# Fitting a minibinder to a strand and helix of 8-oxo-dGTP diphosphatase

This site posed a mixed chemical problem: exposed tryptophans and aliphatic side chains lay among charged residues and the polar backbone of a strand. A binder had to cover the greasy surface without leaving polar groups stranded. The target was 8-oxo-dGTP diphosphatase from Desulfonatronovibrio, and the binder was a 93-residue minibinder. Nothing was assayed, so all structures and effects on binding are model predictions.

Target sequence: MEWIKVAAGIVVKESLVLIVKRPPGKTLAGFWEFPGGKAEPGESVENALKRELQEEISIKPVDFWLWTSIKKSYDHINAHVHFFIVNSFEGQVHSREKQELIWIHPADINEKDFLPADREILKKVVHIL

Starting binder: SEDEGLPPLSEEGRQEVIKKAKKVYNKHRKDKKASSNTKQALKIIKFSIDELEAGNGGLEVLNTLERTKELFKNEPEMHQAMIDVLEAMAKAQ

Here is the predicted structure of the unmutated complex.
């Protein structure tokens, strides 16, 4: 079974992380998640991160690194999600896709409002920020 | 759940990695004037040590150790110590 490469950015600013609300019409609409998206054919996950952050929230990651990945199956797809810690970026965060955004301390994120498959990531990330 | 792609660590090897990582952590842990890179390195190597002590040795441990090495790139003694940690981890697999 082929796994679709996905990039997710844990964007950090002054001990806060940026989370976005999944839009209506998508599976699990209304849950919060880290910004990101699927890699295009032939695209590296790093380039997918850069492209998705620019497209969704108008930033260019500068100091970032791959922290971990998880494989999850949902909604008829198999996704291999790569979580990058983004410690610095250029630009000002601005939703380009009319998504709800918030900056929040990761310990303050209500786990039950966060994407279920990523809750384990949420629990761990508080220890490395 | 995400580390099925990495070989498991032997118990002896895991303990050797912990021992080496703790030396790095303890060298700088009380330096209140540490650089931003050193402060970040201490946070993430502590995470790695805690995960290793819990029996985990997956991708996030490898990646945090690699990041710690990079954060110490301008501190030759600590950079070499992290190379030694990563070599020990590779041998433990």
């Amino acid at each position: 079974m082929e796994w679709i490469k996905v990039a997710a950015g844990i964007v950090v600013k002054e001990s806060l992380v940026l989370i976005v609300k999944r839009p209506p019409g998508k599976t699990l609409a209304g849950f919060w998640e880290f910004p990101g998206g699927k890699a295009e054919p032939g695209e590296s996950v790093e380039n997918a991160l850069k492209r998705e952050l620019q497209e969704e929230i108008s930033i260019k990651p500068v100091d970032f690194w791959l922290w971990t990945s998880i494989k999850k199956s949902y909604d008829h797809i198999n996704a291999h999600v790569h979580f990058f810690i983004v410690n610095s970026f250029e630009g000002q965060v601005h939703s380009r896709e009319k998504q709800e955004l918030i900056w929040i301390h990761p310990a303050d994120i209500n786990e039950k409002d966060f994407l279920p498959a990523d809750r384990e990531i949420l629990k761990k990330v508080v220890h490395i920020l | 759940s995400e580390d099925e792609g990495l070989p498991p660590l032997s118990e002896e090897g895991r303990q050797e990695v912990i021992k080496k990582a703790k030396k790095v952590y303890n060298k700088h842990r009380k330096d209140k004037k540490a650089s931003s890179n050193t402060k970040q390195a201490l946070k993430i190597i502590k995470f790695s040590i805690d995960e290793l002590e819990a029996g985990n040795g997956g991708l996030e441990v490898l990646n945090t150790l690699e990041r710690t090495k990079e954060l110490f790139k301008n501190e030759p003694e600590m950079h070499q110590a992290m190379i030694d940690v990563l070599e020990a981890m590779a041998k433990a697999q």

The binder's second and third helices faced the target's strand around W65 and W67 and its helix around K124 and I128. Each mutant was built on the current lead, initially the starting binder, and compared with it.

## K to E at position 43, L to Y at position 59

Binder K43 lay against target L129 and hydrogen-bonded to its backbone, while binder L59 rested on target T68. The mutant's predicted affinity was far lower than the current lead's. No reliable pose emerged. Glutamate may have failed to replace lysine as a hydrogen-bond donor, or tyrosine may have been too bulky.

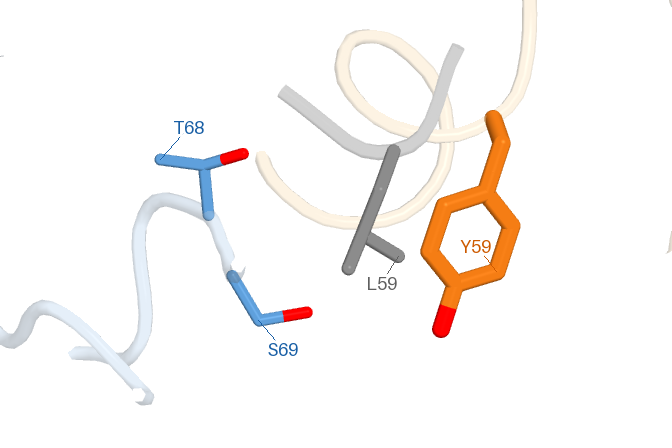
L to Y at position 59, overlaid on the earlier pose near target T68 and S69, with the old side chain gray, the new one orange and target residues blue. Each close-up shows one of several predicted models, with close polar atoms joined by dashes; the discussion ignores those that don't recur across predictions.

## D to N at position 3, E to M at position 60

Binder D3 had no lasting contact. Binder E60 touched target W67, hydrogen-bonded to T68 and formed a salt bridge with K124. These mutations likely made a better binder, which became the current lead. M60 packed against all three target residues, binder F47 gained target H127, and N3 stayed uninvolved. Methionine plausibly suited the tryptophan and the lysine's hydrocarbon stem better than a carboxylate did, though it was not tested alone.

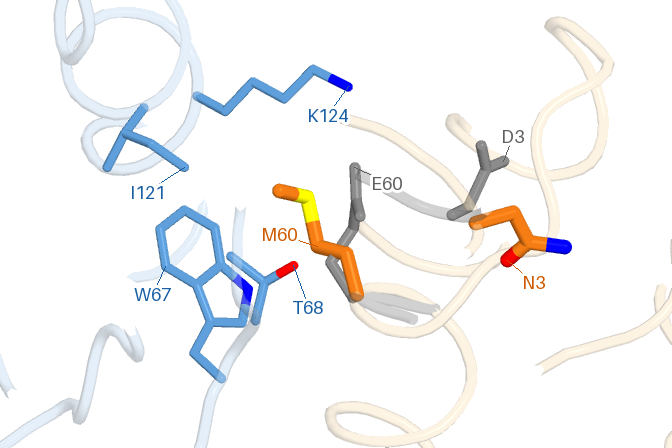
E to M at position 60 and D to N at position 3, with target W67, T68, I121 and K124.

## Q to E at position 40, F to V at position 47

Binder Q40 grazed target N87, whereas binder F47 spanned target W67, K124, H127 and I128. The pair was predicted to weaken binding greatly, and the complex could not be modelled with confidence. Valine probably lacked the ring's reach, although the added charge may also have mattered.

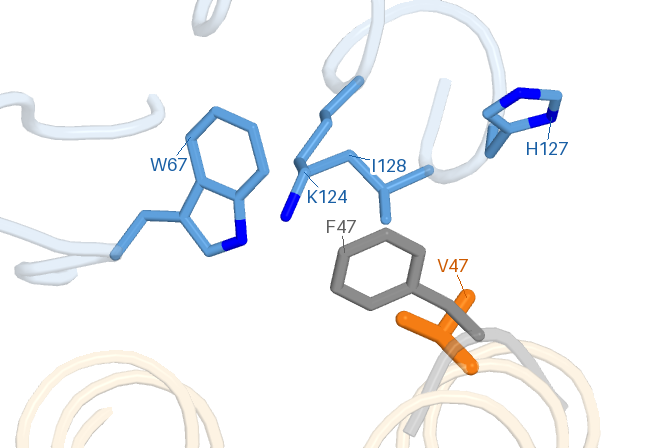
F to V at position 47, overlaid on the earlier pose near target W67, K124, H127 and I128.

## K to Y at position 43, R to M at position 67

Binder K43 touched target I128 and L129, bonding to the latter's backbone. Binder R67 paired with target D63 and lay on W65. Computed affinity fell far below the current lead's, with no dependable pose. Removing both positive side chains may have cost polar anchors that extra hydrophobic surface could not replace.

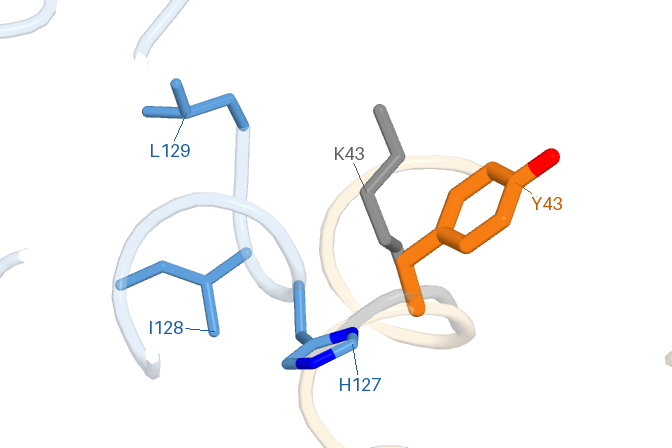
K to Y at position 43, overlaid on the earlier pose near target H127, I128 and L129.

## S to M at position 1, T to M at position 64

Binder S1 had no steady partner in the current lead, and binder T64 touched target W65. This mutant was likely the better binder and took over as lead. M1 reached target T68, I121 and K124, while M64 covered both W65 and W67. Binder I44 gained target W65, though binder K43, F47 and L59 each lost a contact. Either methionine could have helped by burying more nonpolar surface.

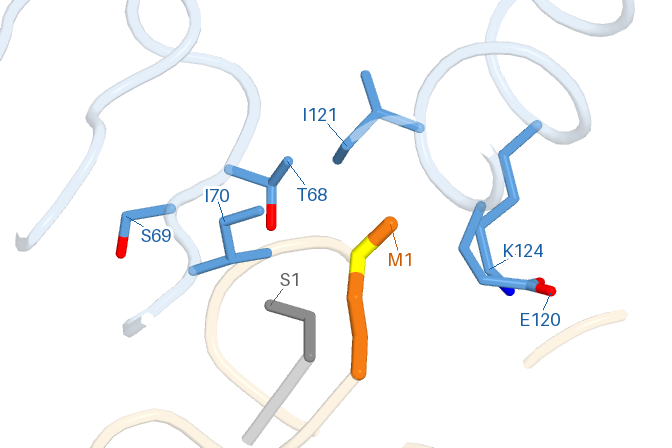
S to M at position 1, with target T68, S69, I70, E120, I121 and K124.

## F to Y at position 47, E to Y at position 51, M to L at position 60

Binder F47 rested on target K124, H127 and I128, binder E51 formed a salt bridge with K124, and binder M60 contacted target W67, T68 and K124. The mutations were expected to weaken binding severely and gave no trustworthy pose. All three altered the surroundings of target K124, so crowding and the loss of its charge partner were both plausible causes.

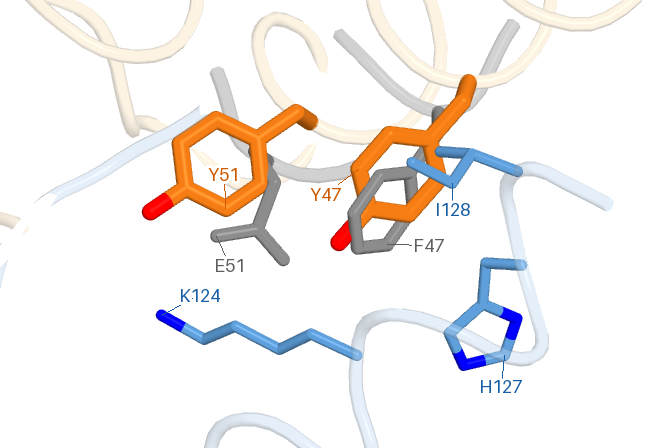
F to Y at position 47 and E to Y at position 51, with target K124, H127 and I128.

## M to N at position 60, N to L at position 63, R to Y at position 67

Binder N63 touched target W67 and hydrogen-bonded to the backbone of L66 and W67. On either side, binder M60 covered target W67, T68 and K124, and binder R67 engaged target D63 and W65. Predicted affinity was much lower, and placement was uncertain. Leucine cannot make those hydrogen bonds, nor tyrosine a salt bridge, and asparagine probably covered less than methionine.

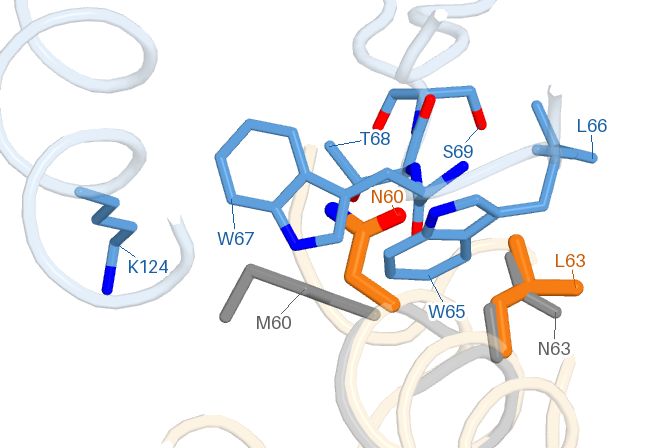
M to N at position 60 and N to L at position 63, overlaid on the earlier pose near target W65, L66, W67, T68, S69 and K124.

## E to D at position 4, M to T at position 64

Binder E4 hydrogen-bonded to target S69 and H80, and binder M64 lay across target W65 and W67. The result was likely a poorer binder than the current lead. D4 found no steady partner, and T64 touched only W65. Binder I44 lost target W65, while binder F47 and L59 regained target W67 and T68, respectively. Shorter reach at either mutated position could explain the decline.

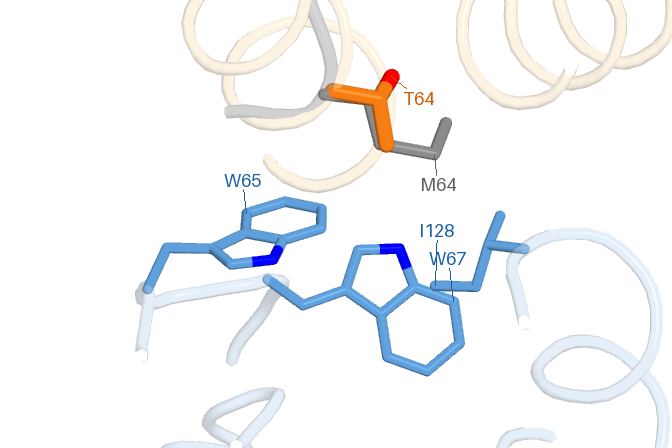
M to T at position 64, with target W65, W67 and I128.

## M to P at position 60, R to E at position 67

Binder M60 sat against target W67, T68 and K124, and binder R67 against target D63 and W65. The model predicted much weaker binding and settled on no convincing pose. Proline may have distorted the third helix, and glutamate would be expected to repel target D63.

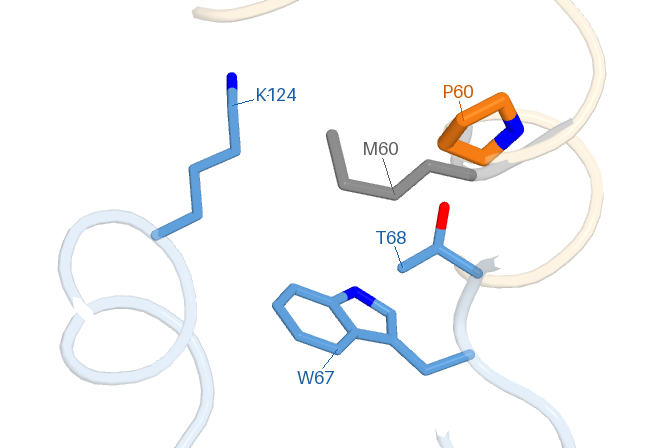
M to P at position 60, overlaid on the earlier pose near target W67, T68 and K124.

## E to D at position 4, I to M at position 44, M to T at position 64

Binder E4 bonded to target S69 and H80, binder I44 touched target W65 and I128, and binder M64 covered both tryptophans. Predicted affinity was higher, and this mutant became the current lead. M44 kept isoleucine's partners, T64 hydrogen-bonded to target W67, and D4 only brushed target S69. Binder F47, E51 and L59 added packing on target W67, K124 and T68, respectively.

The other two mutations had already lost as a pair, so methionine at position 44 made the difference in this background. Its flexible, unbranched chain may have let the neighbouring residues settle more favorably.

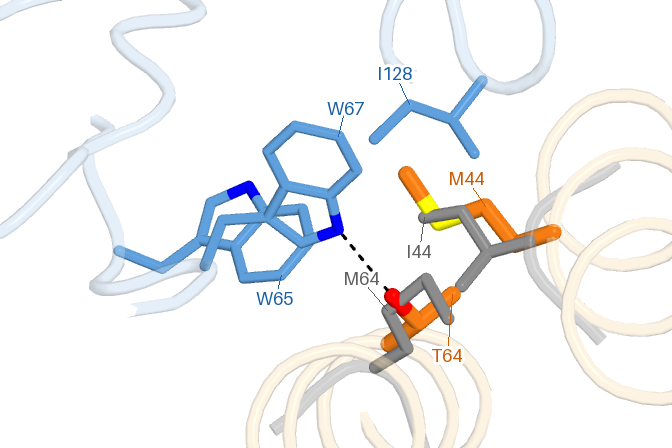
I to M at position 44 and M to T at position 64, with target W65, W67 and I128.

## F to M at position 47, L to Y at position 59, N to S at position 63

Binder F47 bridged target W67, K124, H127 and I128, binder L59 touched target T68, and binder N63 bonded to the target strand's backbone. This was likely a far poorer binder, with no credible pose. Serine may have fallen short of the strand, but losing the flat ring or enlarging position 59 could also have been responsible.

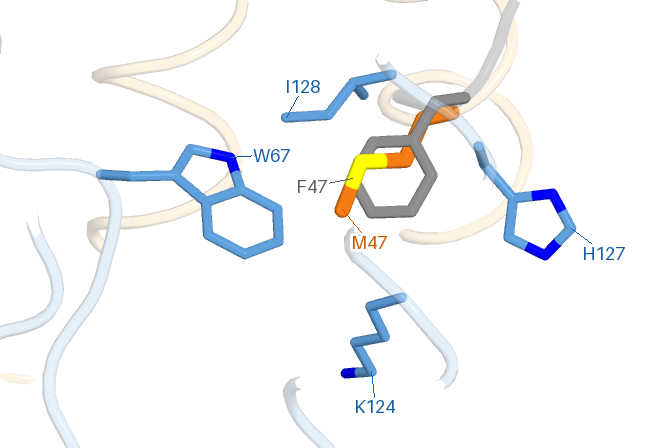
F to M at position 47, with target W67, K124, H127 and I128.

## N to V at position 56, M to Q at position 60

Binder N56 skimmed target K124, while binder M60 packed on target W67, T68 and K124. The mutations sharply weakened predicted binding. V56 remained marginal, and Q60 kept only T68. Glutamine is about as long as methionine, which suggested that this spot needed nonpolar character as well as reach.

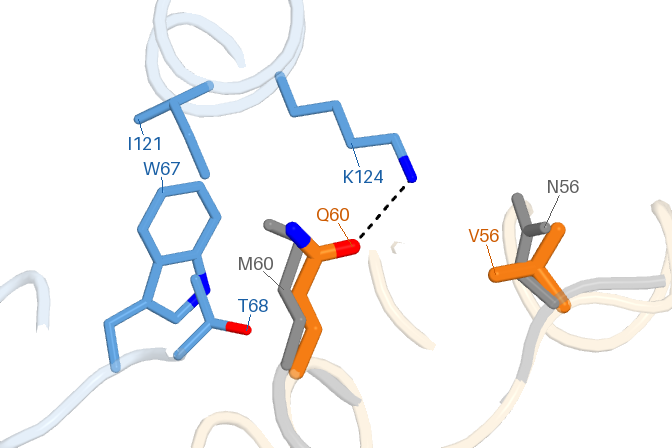
M to Q at position 60 and N to V at position 56, with target W67, T68, I121 and K124.

## F to Y at position 47, R to G at position 67

Binder F47 contacted target W67, K124, H127 and I128, and binder R67 held target D63 and W65. Modelled affinity was far below the current lead's. Y47 kept only H127 and I128, and G67 scarcely reached W65. Binder E51 lost target K124, and binder Q40 lost a backbone bond to target I128. New contacts with target W65, N87 and L129 did not compensate. The added hydroxyl or the missing arginine may have shifted the binder.

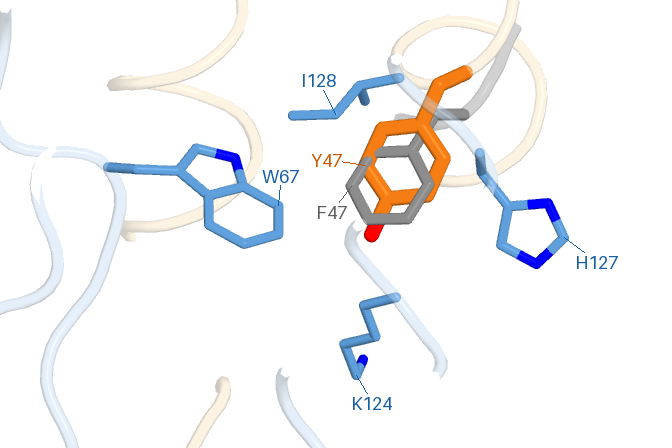
F to Y at position 47, with target W67, K124, H127 and I128.

## L to S at position 59, T to I at position 64

Binder L59 rested on target T68, and binder T64 hydrogen-bonded to target W67. The mutant was likely a much poorer binder. S59 merely grazed W67, while I64 packed on both tryptophans without the hydrogen bond. Binder F47 and E51 lost packing on target W67 and K124, respectively. Since methionine had served at position 64 in an earlier lead, isoleucine's branching or the loss of leucine seemed likelier causes than hydrophobicity itself.

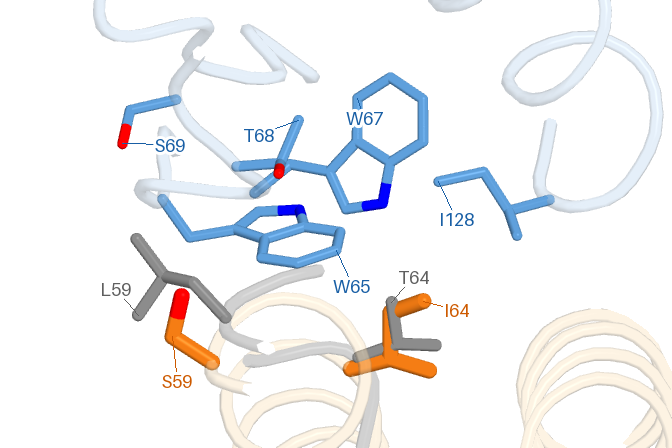
T to I at position 64 and L to S at position 59, with target W65, W67, T68, S69 and I128.

## K to A at position 43, R to L at position 67

Binder K43 bonded to the backbone of target L129, and binder R67 paired with target D63 while covering W65. Binding was predicted to weaken greatly. A43 made only glancing contact with target H127 and L129, and L67 packed on target W65 and I85. Among other shifts, binder M44 lost target W65, and binder Q40 traded target I128 for N87. The new packing apparently could not replace the polar anchors.

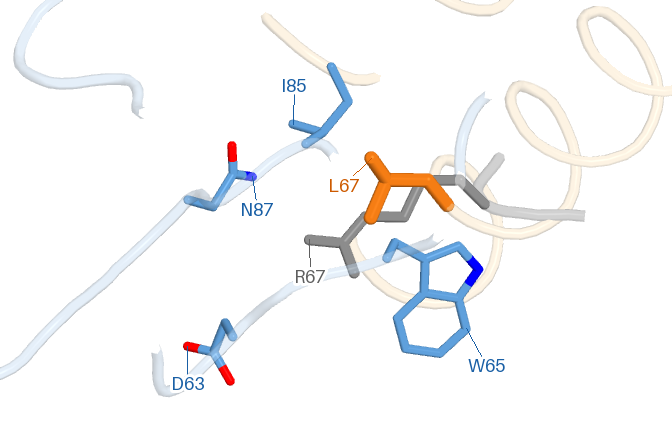
R to L at position 67, with target D63, W65, I85 and N87.

## N to R at position 56, M to E at position 60, N to D at position 63

Binder N56 lightly touched target K124, binder M60 covered target W67, T68 and K124, and binder N63 bonded to the backbone of target L66 and W67. Expected affinity was far lower, and no pose was well supported. Aspartate lacks asparagine's donor group, glutamate undid an earlier hydrophobic mutation, and arginine may have repelled target K124.

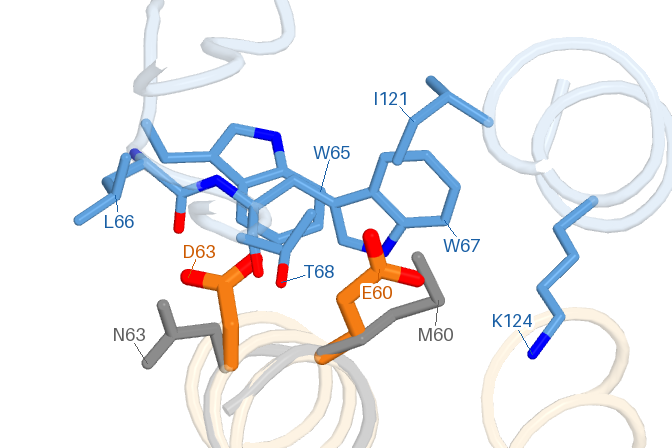
N to D at position 63 and M to E at position 60, overlaid on the earlier pose near target W65, L66, W67, T68, I121 and K124.

## What the predictions favor

The best design overall differed from the start by M1, N3, D4, M44 and M60, with position 64 back at threonine. It was predicted to bind far better than the starting binder, through a confidently modelled interface.

Final binder: MENDGLPPLSEEGRQEVIKKAKKVYNKHRKDKKASSNTKQALKMIKFSIDELEAGNGGLMVLNTLERTKELFKNEPEMHQAMIDVLEAMAKAQ

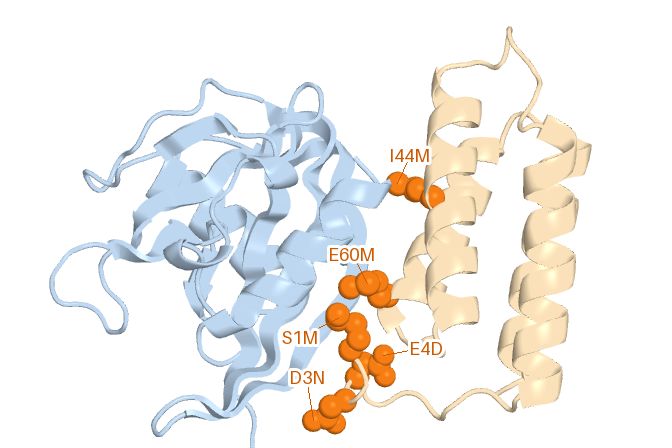
The whole final complex, with the target pale blue, the binder pale orange and side chains that differ from the start as orange spheres.

The predictions favored a nonpolar centre: binder M44 on target W65 and I128, binder F47 across target W67, K124, H127 and I128, and binder M60 on target W67, T68 and K124. Binder L59 extended this patch to target T68, and M1 touched target E120. Position 64 accommodated methionine or, alongside M44, a hydrogen-bonding threonine.

Around that centre they favored matched polar groups: binder N63 on the strand backbone, binder Q40 and K43 on the backbone of target I128 and L129, and salt bridges from binder R67 to target D63 and from binder E51 to target K124.

They disfavored polar residues or proline at binder position 60, and every tested replacement of binder K43, F47, L59, N63 or R67. Those losses all came in combined mutants, so each individual warning is an inference. The safest course they suggest is to refine the hydrophobic fit while keeping the polar anchors.